The target is a DUF1579 domain-containing protein from Balneolaceae: MRKIIVTLIILISTVYMNHDVTAQKNLSQHFIGSWQGTGNLMGSEATFDMRWEKELGGQFLKLTFQNSRTPENSSPVTFNAIAMYRPGEKGWTGTWFDVRGISFPLKGQVEGNTLSVDWGRSDTEQGRTVYALQNDGSMIVTDFIQQQGIYTQFAKATYNKK

The starting design is an 89-residue minibinder: MSKRLFKRFDKLMQKVLKDYKGKLTKKEMHEVVDQVNDELSDELTEKTEDKLYEMVDNEEYEVDPLSLMILIYSVLYQQEEEKAKKKKK

The two are predicted to dock like this:
């Protein structure tokens, strides 16, 4: 009886630890690749591209990001950024860099098939981006700006892997 | 419901992003808010126009034009949410 109980506790603990590591590894592996999306950016239709790839010997995940929209009677306008993430047991950390010459920290938390990233500092813009992997293999990415503790959605896109 | 407002906002945003570069002074932030309120006056409540000026007056750090336009968008979005809630009453 006591030997069975001890064995069961060890097995449960081992499965629990392996499940956590596997869940983090599974989500990052599912992100890897090139994705093309469409959606809304500040009330207008836009297209989106992101590429996730391992970097620096697999120690980091790099995101290469672009959005594009075409205002009425205008040429297309693009925005470009790079982010470098380090996935981890207690969440992802990273840094964002974009064409404005701005950088800010990223702090992500994984829950199931969703990565929620808080971005910015008290002296920069602040917000949240939610990367939600869907059962059909698509990804819904939603961007929020924060002002005085209130988060307002300003972009939402559905991506499919190329 | 707000397709007209946000299409006009997007066009105005492109003009602002073309006309302003780098971090904005308080004067420049007020100029942007003036343009938004003038160009969109028929779509904005007085409360929203006042909120935009308060936002700029209370901003303690320099923002770039894109950050400012995203912040302005959030105030316009709040207006449109409030309008939708009142219609459901």
């Amino acid at each position: 009886m006591r030997k069975i109980i001890v064995t069961l506790i060890i097995l449960i603990s081992t499965v629990y630890m392996n499940h956590d590591v596997t869940a983090q590894k599974n989500l990052s592996q599912h992100f890897i690749g090139s994705w093309q999306g469409t959606g809304n950016l500040m009330g207008s239709e836009a297209t989106f591209d992101m590429r996730w790839e391992k970097e620096l010997g697999g120690q980091f995940l790099k995101l290469t990001f672009q959005n594009s929209r075409t205002p009425e009677n205008s040429s297309p306008v693009t925005f470009n950024a790079i982010a470098m993430y380090r996935p981890g047991e207690k969440g992802w950390t990273g840094t964002w860099f974009d064409v404005r010459g701005i950088s800010f920290p990223l702090k992500g938390q994984v829950e199931g098939n969703t990565l929620s990233v808080d971005w910015g500092r008290s002296d920069t813009e602040q917000g949240r981006t939610v990367y939600a992997l869907q059962n059909d293999g698509s990804m819904i990415v939603t961007d929020f700006i924060q002002q005085q503790g209130i988060y307002t959605q300003f972009a939402k896109a559905t991506y499919n892997k190329k | 419901m707000s397709k007209r407002l946000f299409k006009r906002f997007d066009k105005l945003m492109q003009k602002v992003l073309k006309d302003y570069k780098g971090k904005l002074t308080k004067k420049e932030m007020h100029e942007v808010v003036d343009q938004v309120n003038d160009e969109l006056s028929d779509e904005l409540t007085e409360k929203t126009e006042d909120k935009l000026y308060e936002m700029v007056d209370n901003e303690e750090y320099e923002v770039d034009p894109l950050s400012l336009m995203i912040l302005i968008y959030s105030v316009l979005y709040q207006q449109e949410e409030e309008k939708a809630k009142k219609k459901k009453k």

The site spans several target strands and their neighboring loops. The binder's helix 4 lies across a hydrophobic patch formed by target M42, F79, I145 and F154, while helix 1 sits by target G43, S44 and P71. The binder loop leading into helix 4 faces target R100 and the stretch from D123 to E125. Every structure and effect here is computed, and none has been confirmed by experiment.

Each step tests a mutation on the baseline, the best design so far. We begin with Q78R in helix 4, and there is reason to expect stronger binding. Glutamine only grazes target T152, whereas arginine hydrogen-bonds to it. A long, positively charged side chain may suit this edge of the site. Q78R joins the baseline.

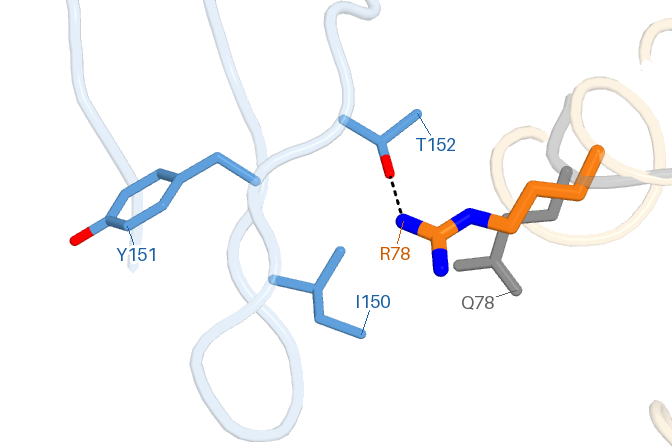
Q78R beside target I150, Y151 and T152, with the old side chain in gray, the new one in orange and target residues in blue. In every panel, a dashed line is a polar contact in that particular model; the text counts only contacts that most of the models share.

Next comes F6Y in helix 1, where predicted affinity is flat. Either ring rests on target G43, and the added hydroxyl finds no partner. Binder R78 picks up a hydrogen bond to target Q147, to no evident benefit. F6 stays.

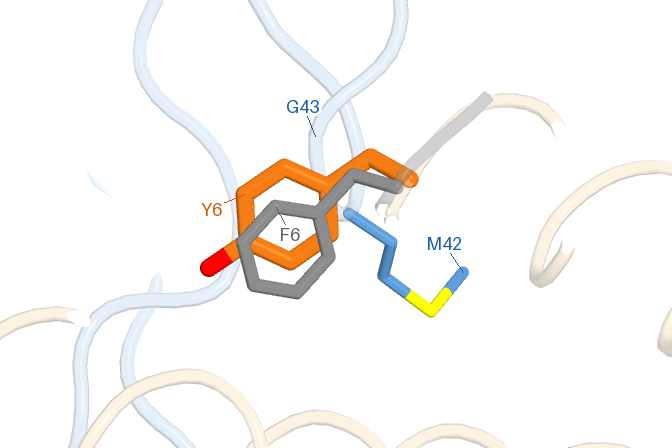
F6Y near target M42 and G43.

Should the binder carry Y61S, in the loop before helix 4, its affinity is predicted to fall. Tyrosine lies against target D123, T124 and E125, while serine only brushes S122 and D123. It is probably too short to cover this stretch, so Y61 stays.

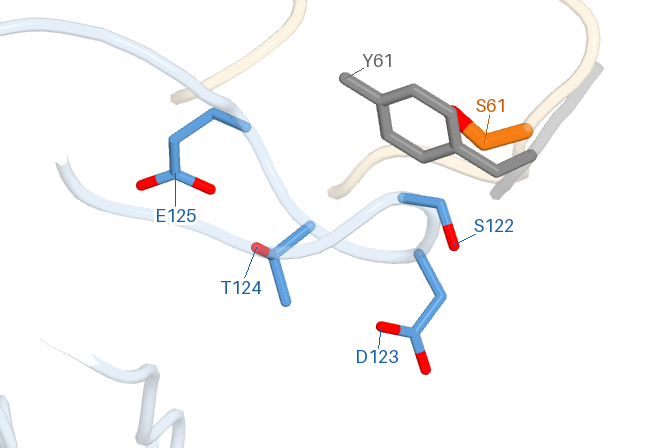
Y61S with target S122 through E125.

With Y61K at the same spot, modelled affinity stays about level with the baseline. Lysine gives up the ring's packing but hydrogen-bonds to the backbone of target S122 and T124, and binder M55 loses touch with target Q147. A long polar side chain can apparently stand in for the ring, though without a gain it is not adopted.

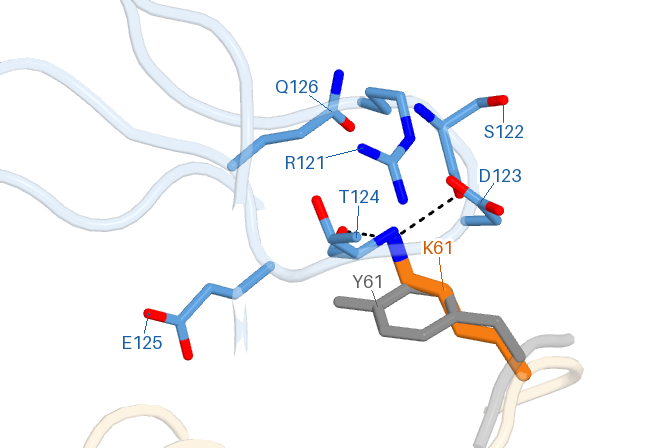
Y61K alongside target R121 through Q126.

For R78Y, back in helix 4, the predicted call is worse. The hydrogen bond to target T152 disappears, and tyrosine makes no lasting contact in its place. A stiff, uncharged ring seems a poor substitute here, and R78 remains.

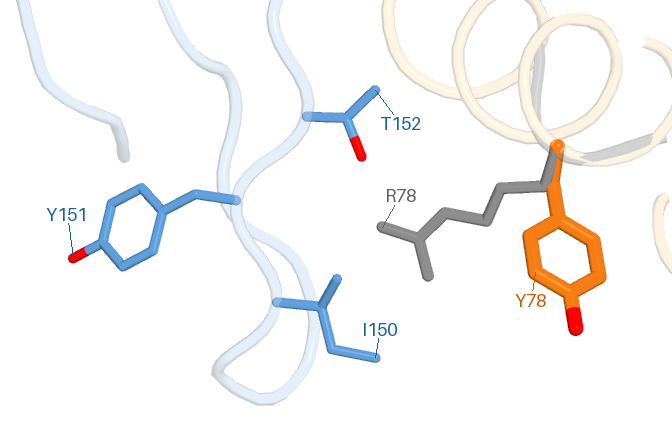
R78Y beside target I150, Y151 and T152.

L66E, near the start of helix 4, gives a binder predicted to be looser than the baseline. Leucine packs against target F79 and R100, but glutamate keeps only F79 and forms no salt bridge with the arginine. The likely cost is placing a charge against an aromatic surface. Elsewhere, binder L71 and S74 gain contacts with target I145 and Q147 respectively, while binder D10 leaves target S44. L66 is retained.

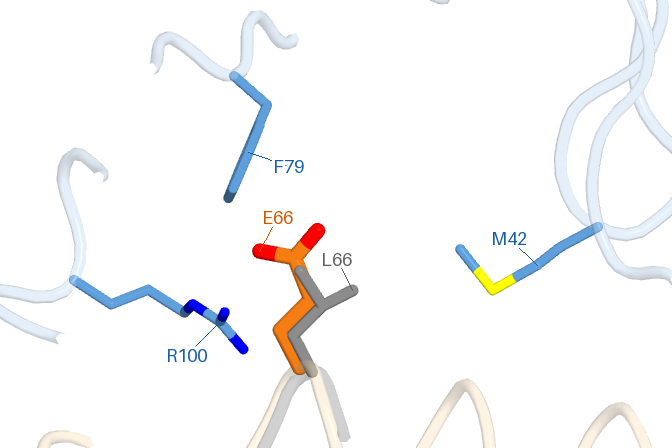
L66E among target M42, F79 and R100.

We can expect R78K to make binding neither stronger nor weaker. Lysine barely reaches target T152, and binder M55 slips off target Q147. Since losing the hydrogen bond costs little here, the positive charge that lysine shares with arginine may matter more than that bond. The baseline keeps R78.

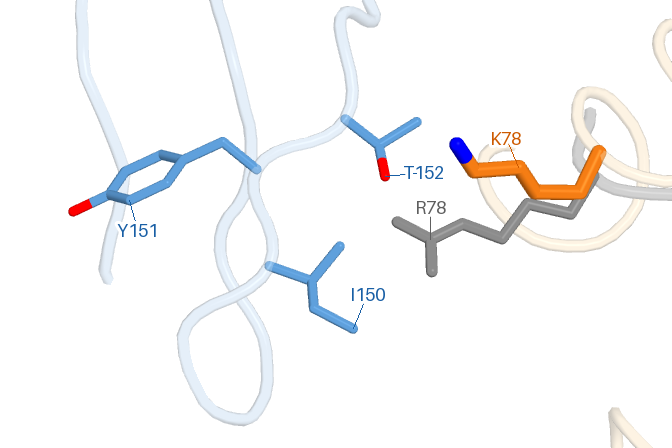
R78K next to target I150, Y151 and T152.

I70Y, in the middle of helix 4, leaves computed affinity flat. Tyrosine preserves isoleucine's packing on target M42, I145 and F154 and extends to E125, while binder D10 gains a hydrogen bond to target S44. The patch seems to have room for a ring without rewarding it, so I70 stays.

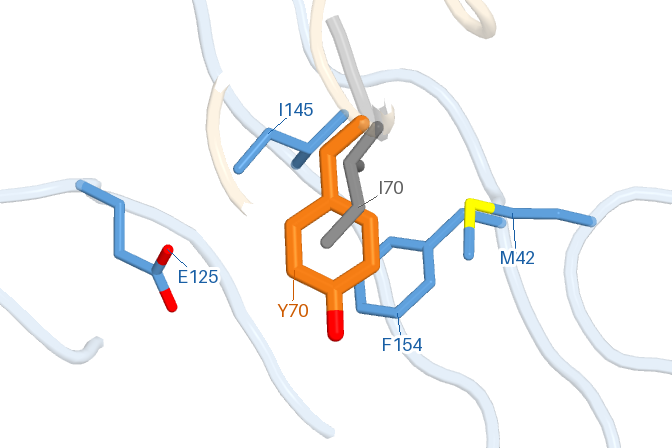
I70Y amid target M42, E125, I145 and F154.

If the binder carries Y77Q, further along helix 4, its affinity should hold steady in the prediction. Tyrosine leans on target T152, which glutamine hardly touches. Binder L71 meanwhile gains target I145, and binder M55 loses target Q147. The ring's contact appears dispensable, but nothing is gained and Y77 stays.

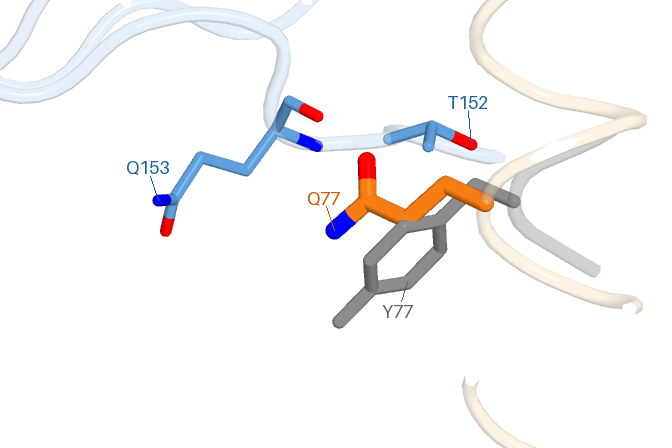
Y77Q by target T152 and Q153.

With E59R, in the loop after helix 3, predicted affinity rises above the baseline. Glutamate makes only glancing contact with target Q147, whereas arginine forms a salt bridge with target E125. Reversing the charge plausibly turns an acidic neighbor into a partner. E59R is carried forward alongside Q78R.

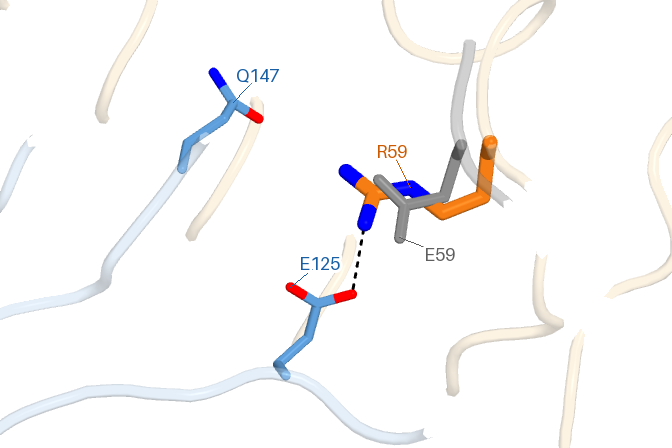
E59R with target E125 and Q147.

F9I, in helix 1, comes out worse in the prediction. Phenylalanine packs against target M42, but isoleucine holds no steady contact with the target. Methionine's sulfur sits well against aromatic rings, and the shorter, branched side chain probably cannot reach it. Binder Q14 also loses its hydrogen bond to target S74, while binder L71 gains target I145. F9 is kept.

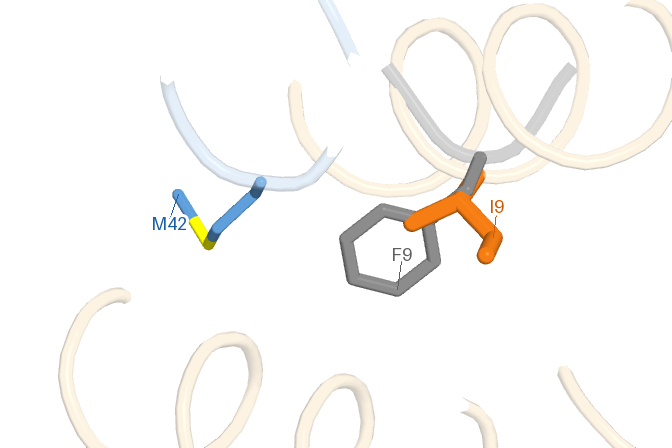
F9I and target M42.

K11A, also in helix 1, is expected to bind on par with the baseline. Lysine only skims target P71 and E72, so there seems little to lose when alanine drops those contacts. Binder Q14 leaves target V77, and binder L71 again meets target I145. The mutation is set aside.

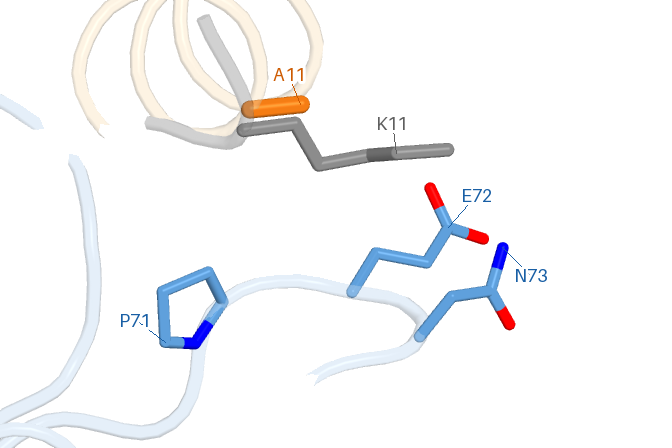
K11A near target P71, E72 and N73.

F6Y returns, now on the baseline containing R59, and there is reason to expect unchanged binding. Both rings cover target G43, whose lack of a side chain lets them lie close, and the hydroxyl still adds no contact. Binder L71 touches target I145 here too, a shift that accompanies both neutral and harmful mutations and so explains little. F6 remains.

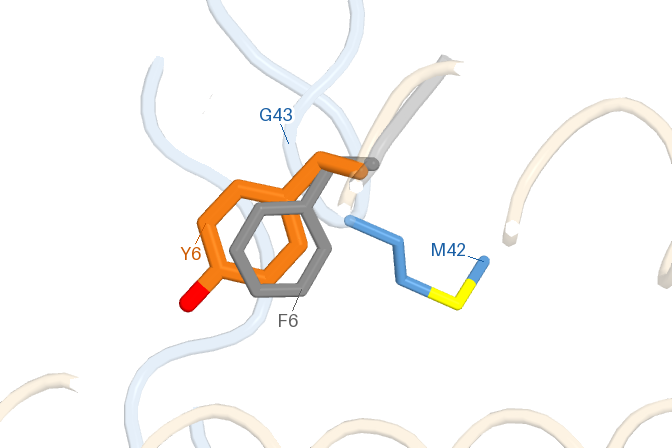
F6Y with target M42 and G43.

Y61K is also retried, and predicted affinity is flat. In this baseline, tyrosine packs along target D123 to E125 and hydrogen-bonds to E125 and the T124 backbone. Lysine instead packs on D123 and bonds to the backbone of S122 and T124. The exchange looks roughly even, and Y61 stays.

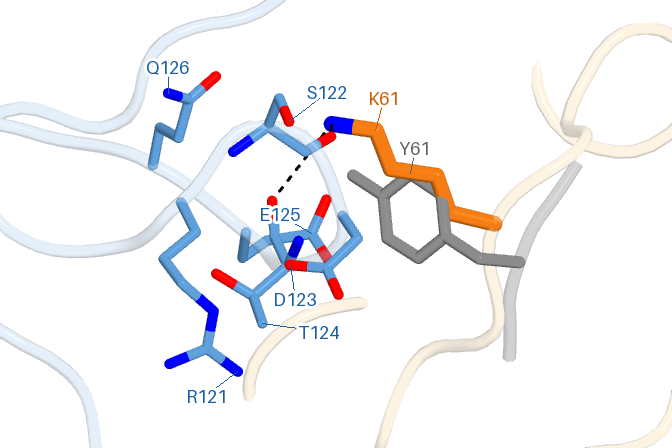
Y61K along target R121 through Q126.

Give the binder M55D, in helix 3, and its modelled affinity holds steady. Methionine's packing on target Q147 becomes a hydrogen bond from aspartate, a reasonable trade beside a polar amide. Binder Q14 loses target V77, binder Y61 loses its bond to the target T124 backbone, and binder L71 gains target I145. The baseline is unchanged.

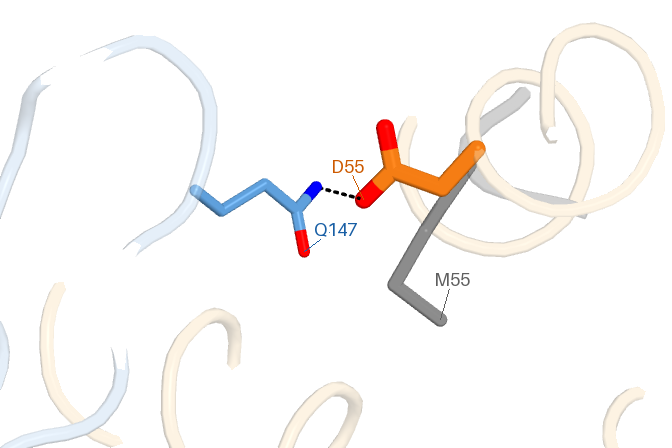
M55D beside target Q147.

The L71V variant's predicted affinity is about level with the baseline. At this helix 4 position, valine touches target E125 and Q147 just as leucine does, suggesting that the extra length is not needed. Binder Q14 drops its bond to target S74 and binder M55 leaves target Q147, with little apparent effect. L71 stays.

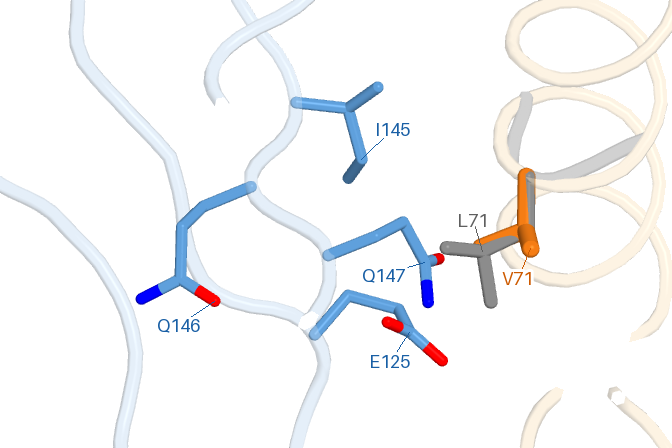
L71V near target E125, I145, Q146 and Q147.

For Y73M, in helix 4, the predicted call is far worse. Methionine still touches target M42 and F154, as tyrosine does, so the local contacts alone do not explain so large a drop. Helix 1 is affected too: binder D10 stops packing on target R69 and P71, and binder Q14 loses its bond to target S74, though binder L71 gains target I145. The broad, rigid ring may seat the binder in a way that a flexible chain cannot. Y73 is retained.

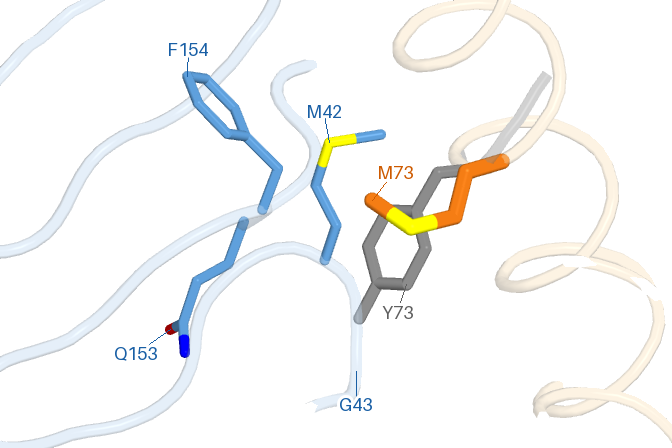
Y73M among target M42, G43, Q153 and F154.

Y61F gives a binder predicted to be on par with the baseline. Phenylalanine packs only on target D123, giving up tyrosine's hydrogen bonds and its packing on T124 and E125, while binder L71 gains target I145. Taken with the serine and lysine results, this suggests that size matters more at binder position 61 than any particular hydrogen bond. Y61 stays.

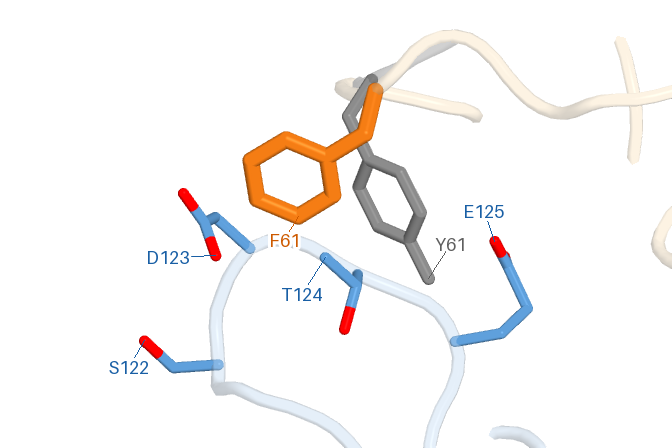
Y61F against target S122 through E125.

The best design overall carries Q78R and E59R, with a confidently modelled interface and better predicted binding than the start: MSKRLFKRFDKLMQKVLKDYKGKLTKKEMHEVVDQVNDELSDELTEKTEDKLYEMVDNREYEVDPLSLMILIYSVLYRQEEEKAKKKKK

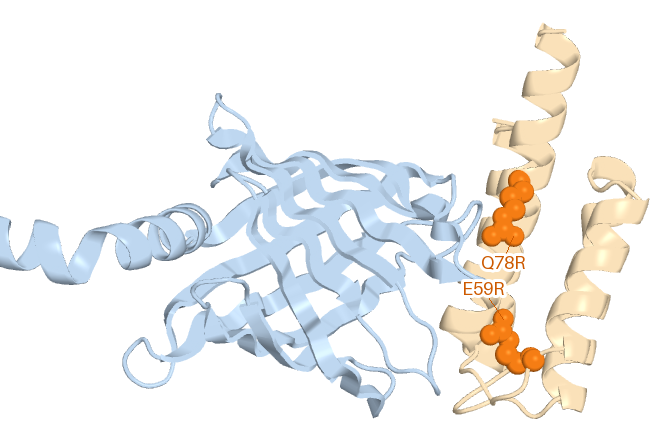
The whole final complex, with the target in pale blue, the binder in pale orange and the side chains that differ from the start as orange spheres.

The predictions favor a binder with a hydrophobic center: aromatic rings at binder positions 9 and 73 against target M42, with 73 also covering F154, leucine at 66 against target F79 and R100, and isoleucine or tyrosine at 70. Around that center, they favor arginine at binder position 59 to pair with target E125, arginine or lysine at 78 near target T152, and a large side chain at 61 along the target's D123 loop. Binder D10 and D64 form salt bridges with target R69 and R100, respectively, though neither was varied.

Binder positions 6, 11, 55, 71 and 77 tolerate the substitutions tried without improving. The changes the predictions disfavor are isoleucine at 9, serine at 61, glutamate at 66, tyrosine at 78 and, most of all, methionine in place of the ring at 73.